# Mutating a nanobody against a phasin protein

A tryptophan lies midway along the binding site on this phasin protein, on a helical surface that mixes hydrophobic patches with charged and polar side chains.

Target sequence: MNDKEMLYYHTKQTQLNEWKAGMTQIRTQALAARVHLQVALIKHVKLLEVQLEEGKTCLTQLMNTTGSGFESAKKTFEVAWESIIKSLEDTTAKFKAIV

Starting nanobody (VHH): EVQLLESGGGEVQPGGSLRLSCAASGFTISTNPVSWYRQAPGKQREWVSTILEDGYTFYAESVKGRFTISRDNAKNTLYLQMSSLRAEDTAVYYCAKRKRLGPFSFGTPKDYWGQGTLVTVKP

Co-folded model of the target and the binder:
């Protein structure tokens, strides 16, 4: 990987790790919500956790890809990345609607 | 408040050298990745170089071997030493820092940008 590609990987990995570390706090807040709200919040949190793990898997695959496969792997990761962004927005909106 | 102020731009002959500075305030430059970008007239802003918290550096292929990113942690200032300048290096140069997102501030990470400093390499 050239410097631009390595920086892209490092930047995305750092952000995914920060989001994953933040999920513990989000899960704790969902569990502290009123009981009937907990079910909906936990469902959103679990989906986001799954998508974060899928994003990390796609990013690892991108790092291990060389040559002509790199652009295909990057497109796959970027789809996963956009799904994470969408889920973060939905989860944030759900928490704002309750609090 | 995060602020970034570039300086050191000017006119230079091909093959010449310039050193750009970026004075940072509102954050500690040695604990954040910081970058240089540039934008030539009519073109998209392009990445030039990044220095990480641990001092590791990255360069765009177009500037590798000619530009050196560095910082002075005591002055909280980022530098770009440019040498062997070419006409295609003519651009407004920006320093940038990515906005950190907290555990409850989810969204697309955003950069903070300076106002830029113009570098002109004469034909």
């Amino acid at each position: 990987m050239n410097d631009k590609e390595m920086l892209y990987y490092h930047t995305k990995q750092t952000q995914l790790n920060e989001w994953k570390a933040g999920m513990t706090q989000i899960r704790t807040q969902a569990l502290a919500a009123r009981v009937h709200l907990q079910v909906a919040l936990i469902k959103h949190v679990k989906l986001l956790e799954v998508q974060l793990e899928e994003g990390k898997t796609c990013l690892t695959q991108l790092m291990n890809t060389t040559g002509s496969g790199f652009e295909s792997a990057k497109k796959t990761f970027e789809v996963a990345w956009e799904s994470i962004i969408k889920s973060l927005e939905d989860t944030t909106a759900k928490f704002k609607a309750i609090v | 408040e995060v602020q970034l102020l570039e300086s050191g731009g000017g006119e230079v002959q091909p093959g010449g050298s310039l050193r750009l500075s970026c004075a940072a305030s509102g954050f500690t430059i040695s604990t954040n990745p910081v970058s240089w970008y540039r934008q030539a007239p009519g073109k998209q802003r392009e990445w030039v170089s990044t220095i990480l918290e641990d001092g590791y550096t990255f360069y765009a292929e177009s500037v590798k071997g000619r530009f050196t990113i560095s910082r002075d942690n005591a002055k909280n200032t980022l530098y770009l030493q440019m040498s062997s300048l070419r006409a295609e290096d003519t651009a407004v140069y920006y320093c940038a820092k990515r906005k950190r997102l907290g555990p409850f501030s989810f969204g697309t990470p955003k950069d903070y940008w300076g106002q830029g400093t113009l570098v002109t390499v004469k034909p």

Every structure and change in binding described here was computed, and none was measured. A script chose the mutations and applied them to the best design so far. Residues are numbered sequentially along each chain, without an antibody numbering scheme.

## Variant 1: F104S

Phe104, in the binder's CDR3, rested against target Gln25, Ile26 and Gln29. Changing it to serine left the predicted grip about as it was.

Ser104 only grazed Gln25, and binder Pro103 left target Gly22, while binder Phe106 gained contact with target Thr91. The loop may have compensated for the missing ring. The mutation was not kept.

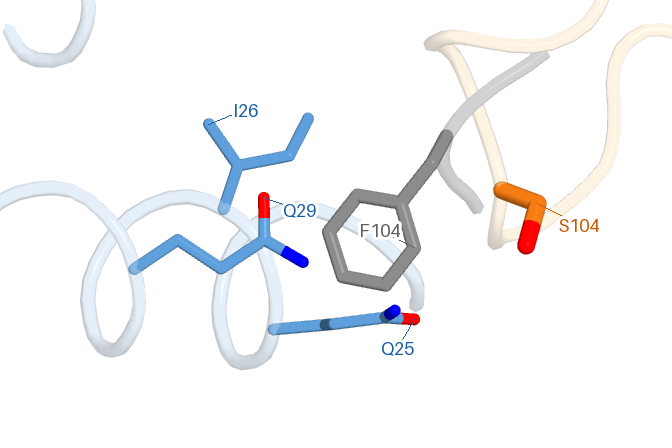
F104S beside target Gln25, Ile26 and Gln29, with the old side chain gray, the new one orange and target residues blue. The close-ups each come from a single predicted structure, whose polar contacts are dashed; only those that persist from model to model count as bonds in the text.

## Variant 2: Y59N

Tyr59 in CDR2 made a backbone hydrogen bond to target Asp3. With asparagine there, the modelled interaction kept roughly the strength of the starting design.

Asn59 made the same bond, as a backbone contact can survive a change of side chain. Tyrosine was retained.

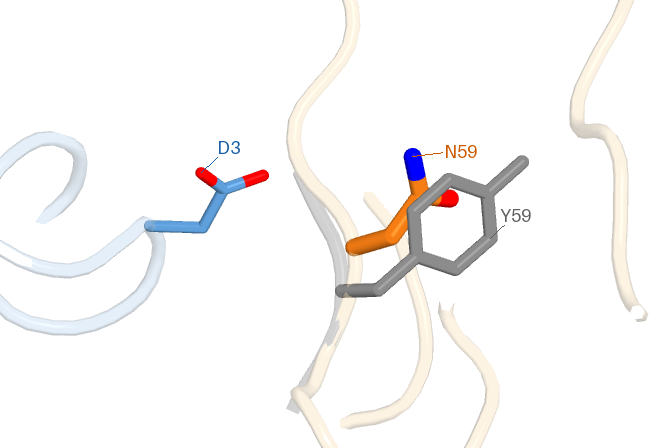
Y59N beside target Asp3.

## Variant 3: L52F

Leu52 in CDR2 lay against target His10. In simulations of the complex, the phenylalanine variant was predicted to bind far less favorably than the starting design.

No reliable pose emerged. The larger, more rigid ring may not have fitted where leucine met the helix, and Leu52 stayed.

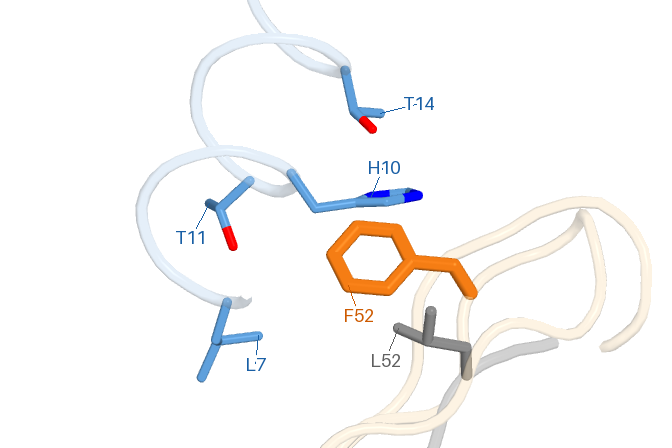
L52F with target Leu7, His10, Thr11 and Thr14.

## Variant 4: F58E+G107A

Phe58 in CDR2 covered target Asp3, Met6 and Leu7, while Gly107 in CDR3 brushed target Ile85. Carrying glutamate and alanine in their places, the nanobody was predicted to be a far weaker binder.

Its placement was uncertain, and the pair was dropped. A carboxylate would plausibly suit neither Asp3 nor its hydrophobic neighbors, but the effects of the two mutations could not be separated.

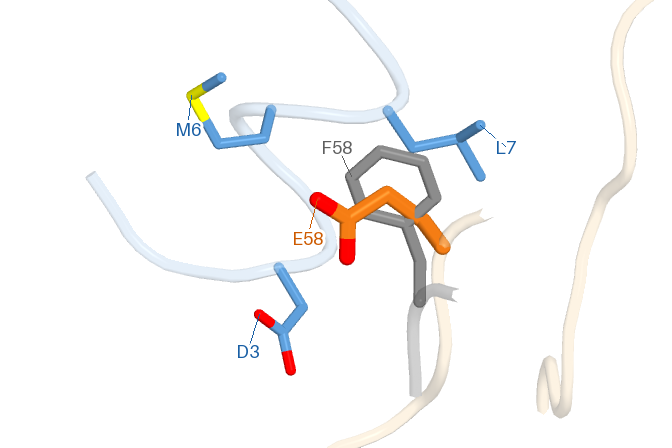
F58E with target Asp3, Met6 and Leu7.

## Variant 5: T50M

Thr50 in CDR2, which touched target Leu7, became methionine. The computed grip loosened sharply.

The complex could not be modelled with confidence. Although methionine is a good chemical match for leucine, its length probably exceeded the room available, since binder Trp47 also lay against Leu7. Threonine stayed.

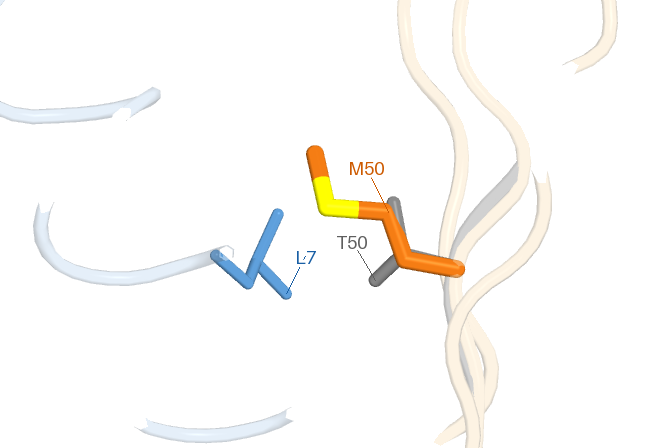
T50M near target Leu7, with the variant laid onto the earlier design's pose.

## Variant 6: Y59G

Binder Tyr59, with its backbone bond to target Asp3, was next replaced by glycine. The predicted interaction lost much of its strength against the starting design.

There was no dependable structure to inspect, and the mutation was discarded. Since asparagine had been tolerated, the ring itself seemed dispensable. Glycine may instead have made the backbone too flexible to hold its bond.

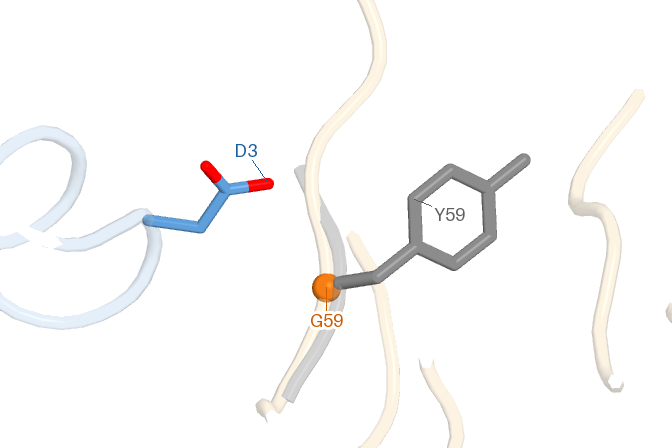
Y59G near target Asp3, superimposed on the earlier design's pose.

## Variant 7: F58N

Asparagine replaced binder Phe58 over target Asp3, Met6 and Leu7. The modelled complex formed far less favorably than that of the starting design.

The binder found no convincing position, and Phe58 was retained. Here even a neutral polar residue was costly on its own, suggesting that Met6 and Leu7 needed a hydrophobic partner.

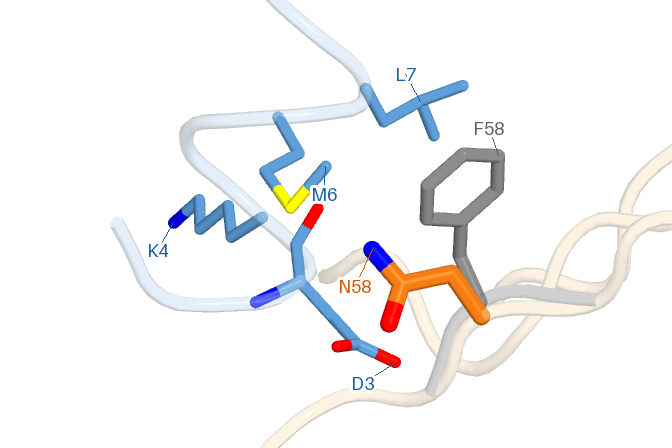
F58N on the earlier design's pose, with target Asp3, Lys4, Met6 and Leu7.

## Variant 8: T50N+L101I

Binder Thr50 touched target Leu7, and Leu101 in CDR3 leaned on target Trp19. With asparagine and isoleucine at these positions, the nanobody was expected to bind more weakly than the starting design.

The pose was unresolved, and neither mutation was kept. An amide may have been too polar beside Leu7, or isoleucine's branching near the backbone may have fitted poorly against Trp19.

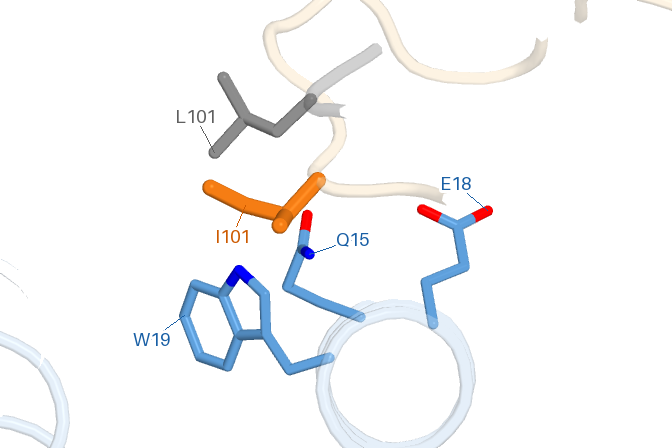
L101I on the earlier design's pose, with target Gln15, Glu18 and Trp19.

## Variant 9: G107N

Binder Gly107, in marginal contact with target Ile85, became asparagine. The modelled grip was essentially unchanged.

Asn107 made no lasting contact with the target, so the loop apparently had room for a side chain but gained nothing from this one. The starting design remained the best so far.

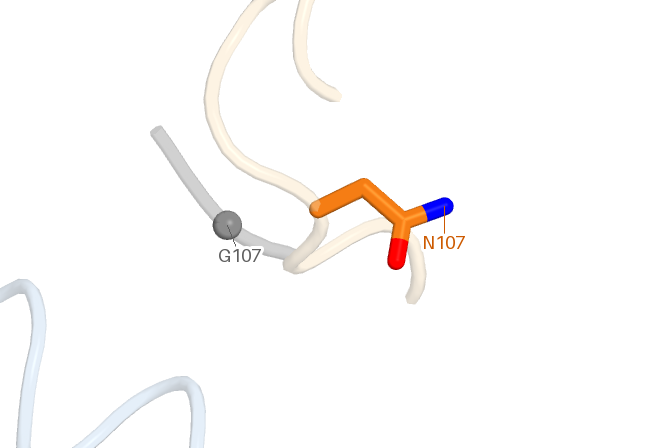
G107N, with the old binder laid onto the new pose and no target residue near enough to draw.

## Variant 10: F58L+K99R

Leucine replaced binder Phe58 against target Asp3, Met6 and Leu7, and arginine replaced Lys99, a CDR3 residue without a steady target partner. The computed interaction gained strength over the starting design.

Leu58 covered the same patch, Arg99 stayed unengaged, and binder Glu53 gained a hydrogen bond to target His10. The smaller hydrophobic side chain may have let CDR2 settle more closely, though neither mutation was tested alone. Both were carried forward.

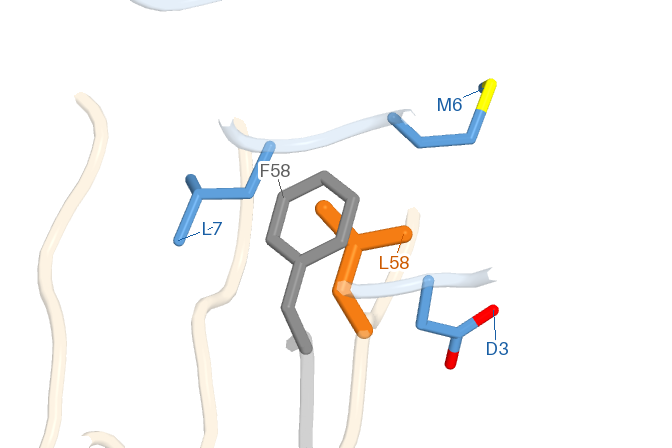
F58L with target Asp3, Met6 and Leu7.

## Variant 11: L58R

The binder's new Leu58, seated on target Asp3, Met6 and Leu7, was changed to arginine. This variant was computed to bind far less favorably than the best design so far.

No trustworthy pose was found. Arginine could in principle pair with Asp3, but losing hydrophobic cover for Met6 and Leu7 probably mattered more, as with asparagine. Leucine stayed.

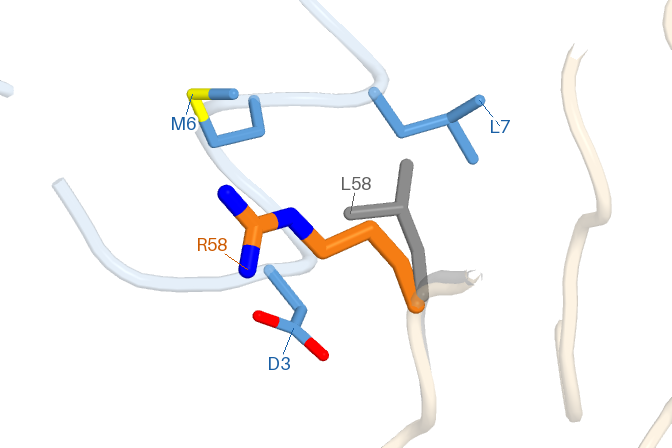
L58R on the earlier design's pose, with target Asp3, Met6 and Leu7.

## Variant 12: P33A+L58F

Pro33 in CDR1 skimmed target His10, and binder Leu58 covered target Asp3, Met6 and Leu7. With alanine at 33 and phenylalanine restored at 58, the nanobody was predicted to be weaker than the best design so far.

Phe58 met the same residues, while Ala33 had no stable contact. Binder Glu53 lost its bond to His10, and binder Arg100 and Phe106 lost their packing against target Glu18 and Glu89, respectively. Either mutation could have shifted the loops, and both were dropped.

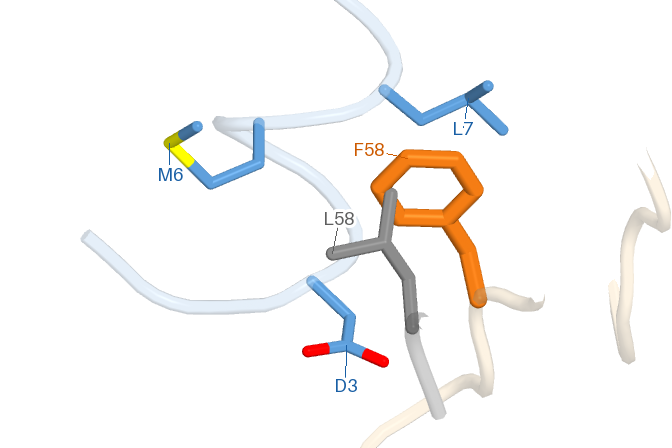
L58F with target Asp3, Met6 and Leu7.

## Variant 13: P103G

Pro103 in CDR3, nestled against target Trp19, Gly22 and Ile26, became glycine. The predicted grip loosened.

Gly103 only brushed target Gln25 and Ile26. Binder Phe104 left target Ile26 and Thr92, binder Phe106 traded target Glu89 for Ile26, and binder Pro109 reached target Gln15. Pro103 likely supplied both a packing surface and a restraint on the loop's shape, and it was retained.

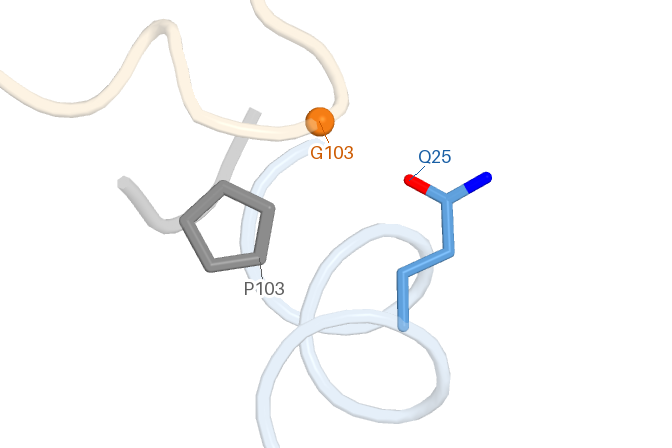
P103G near target Gln25, with the old binder laid onto the new pose.

## Variant 14: R98E

Arg98 in CDR3 formed a salt bridge with target Glu18. With glutamate in its place, the modelled interaction lost a great deal of strength against the best design so far.

The binder could not be placed reliably. Reversing the charge presumably turned attraction to Glu18 into repulsion, and Arg98 stayed.

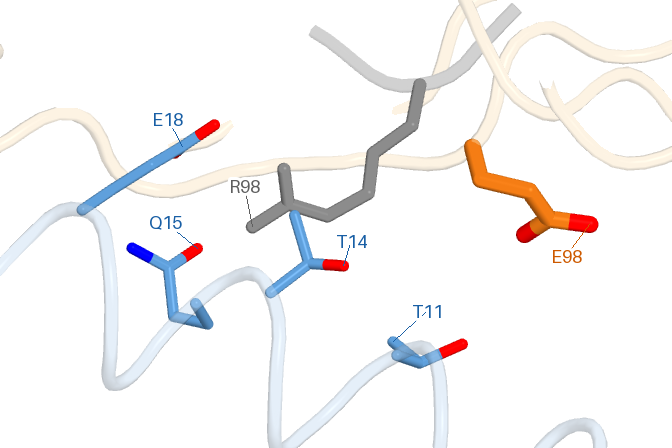
R98E with target Thr11, Thr14, Gln15 and Glu18.

## Variant 15: E53D+L58F

Glu53 in CDR2, hydrogen-bonded to target His10, became aspartate, and binder Leu58, on target Asp3, Met6 and Leu7, reverted to phenylalanine. Modelled binding was less favorable than for the best design so far.

Phe58 held its patch, but Asp53 had no steady partner, perhaps being too short to reach His10. Binder Arg100 also lost its packing against target Glu18. The pair was discarded. Both variants restoring Phe58 had fared worse, which suggested a preference for leucine without isolating it.

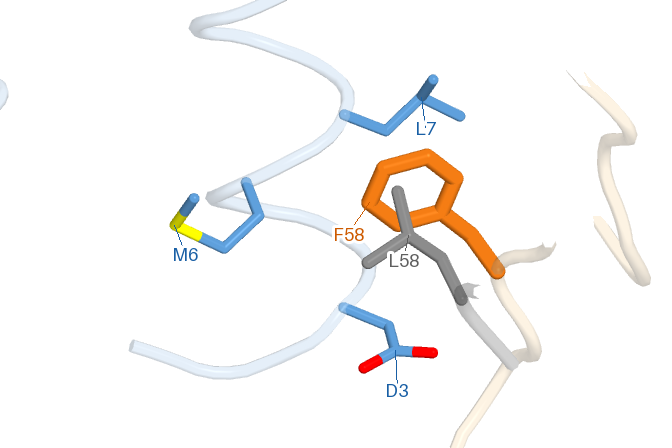
L58F beside target Asp3, Met6 and Leu7.

## Variant 16: P33Q

Binder Pro33 made only glancing contact with target His10. Carrying glutamine there, the nanobody was predicted to be a stronger binder than the best design so far.

Gln33 formed a hydrogen bond to target Thr11. Its amide probably offered this polar stretch of helix the reach and bonding capacity that proline and alanine lack. P33Q was carried forward.

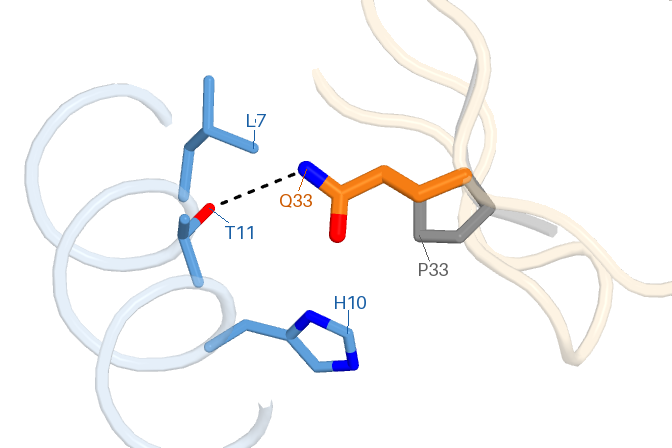
P33Q with target Leu7, His10 and Thr11.

## Variant 17: L58R

In the Gln33 background, binder Leu58 lay against target Asp3 and Leu7 and was again changed to arginine. The computed grip was greatly loosened.

Once more the pose was uncertain. The repeat supported the inference that this patch favored a hydrophobic side chain, and Leu58 was kept.

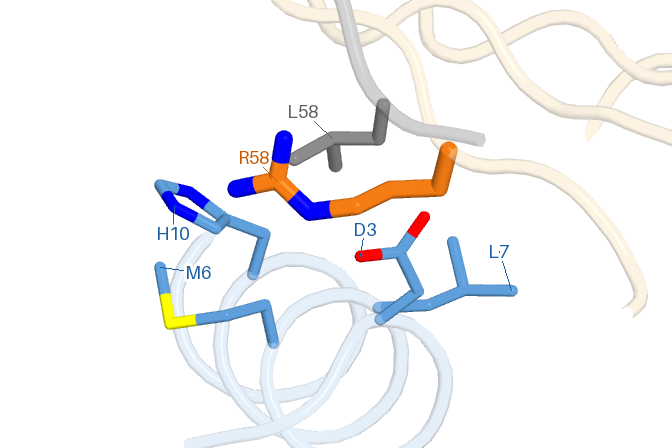
L58R with target Asp3, Met6, Leu7 and His10.

## Variant 18: D54S

Asp54 in CDR2 had no consistent contact with the target. With serine there, the predicted interaction gained strength over the best design so far.

Ser54 had none either, so the contacts did not explain the gain. Removing a negative charge next to binder Glu53 may have helped the loop indirectly. D54S was carried forward.

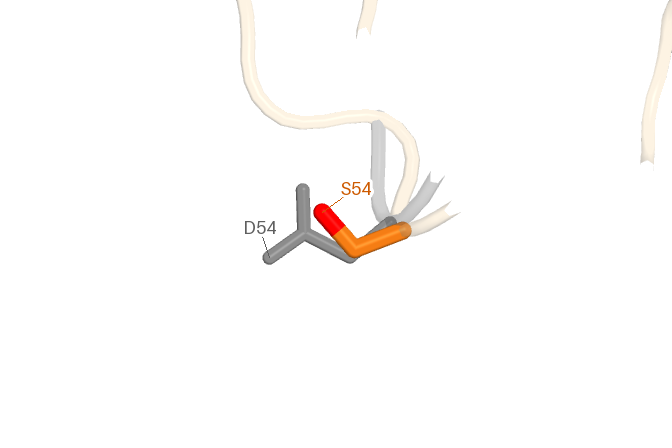
D54S, with no target residue close enough to draw.

## Variant 19: Y56G+R100P

Tyr56 in CDR2 had no steady target partner, and Arg100 in CDR3 now only grazed target Glu18. The variant with glycine and proline at these positions was predicted to bind less favorably than the best design so far.

Gly56 remained unengaged, and Pro100 still grazed Glu18. Binder Leu101 moved from Glu18 to target Gln15 and Trp19, and binder Gln33 regained a bond to target Thr11. Binder Arg98 and Phe104 lost their packing against target Thr14 and Lys96, respectively. Both mutations alter backbone freedom, so either could have reshaped a loop. Neither was kept.

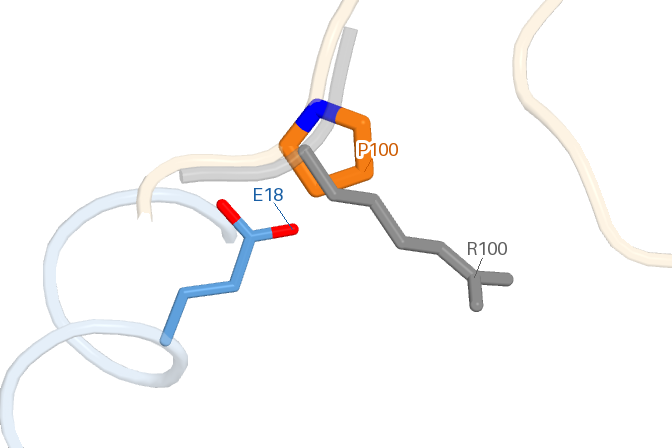
R100P beside target Glu18.

## Final design: P33Q+D54S+F58L+K99R

Variant 18 was the best overall, with a confidently modelled interface and predicted binding far better than at the start.

Final sequence: EVQLLESGGGEVQPGGSLRLSCAASGFTISTNQVSWYRQAPGKQREWVSTILESGYTLYAESVKGRFTISRDNAKNTLYLQMSSLRAEDTAVYYCAKRRRLGPFSFGTPKDYWGQGTLVTVKP

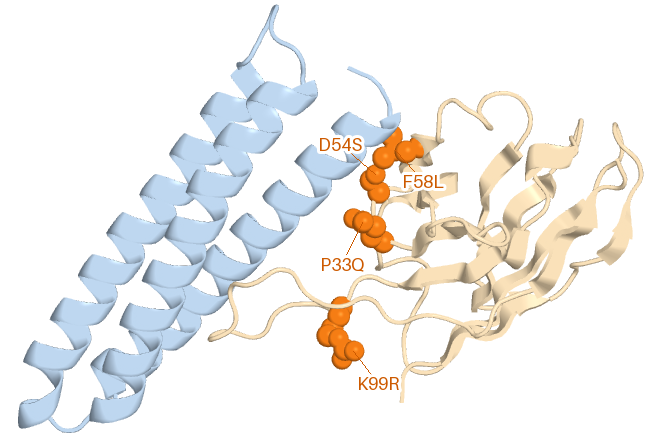
The final complex, with the target pale blue, the binder pale orange and side chains that differ from the start as orange spheres.

## What the predictions favored

Near the target's N-terminus, the predictions favored compact hydrophobic packing. Binder Trp47, Thr50 and Leu58 gathered around target Leu7, and binder Leu52 met target His10. Target Asp3 took a salt bridge from binder Lys64 and a backbone hydrogen bond from binder Tyr59. Glutamine suited binder position 33, bonding to target His10 in the final model and Thr11 in others.

Farther along, target Glu18 favored a positive partner in binder Arg98, with binder Leu101 alongside. Binder Pro103 lay against target Gly22 and Gln25. Binder Phe106 covered target Trp19, Leu88 and Thr92, and both it and Gly107 made backbone hydrogen bonds to target Gln15. Binder Phe104 spanned both helices, although serine had been tolerated there in the starting design.

The predictions argued against polar or charged residues at binder position 58, bulkier ones at 50 and 52, a negative charge at 98, and glycine at 59 or 103. They also favored serine over aspartate at 54, so a position without a steady target contact could still matter.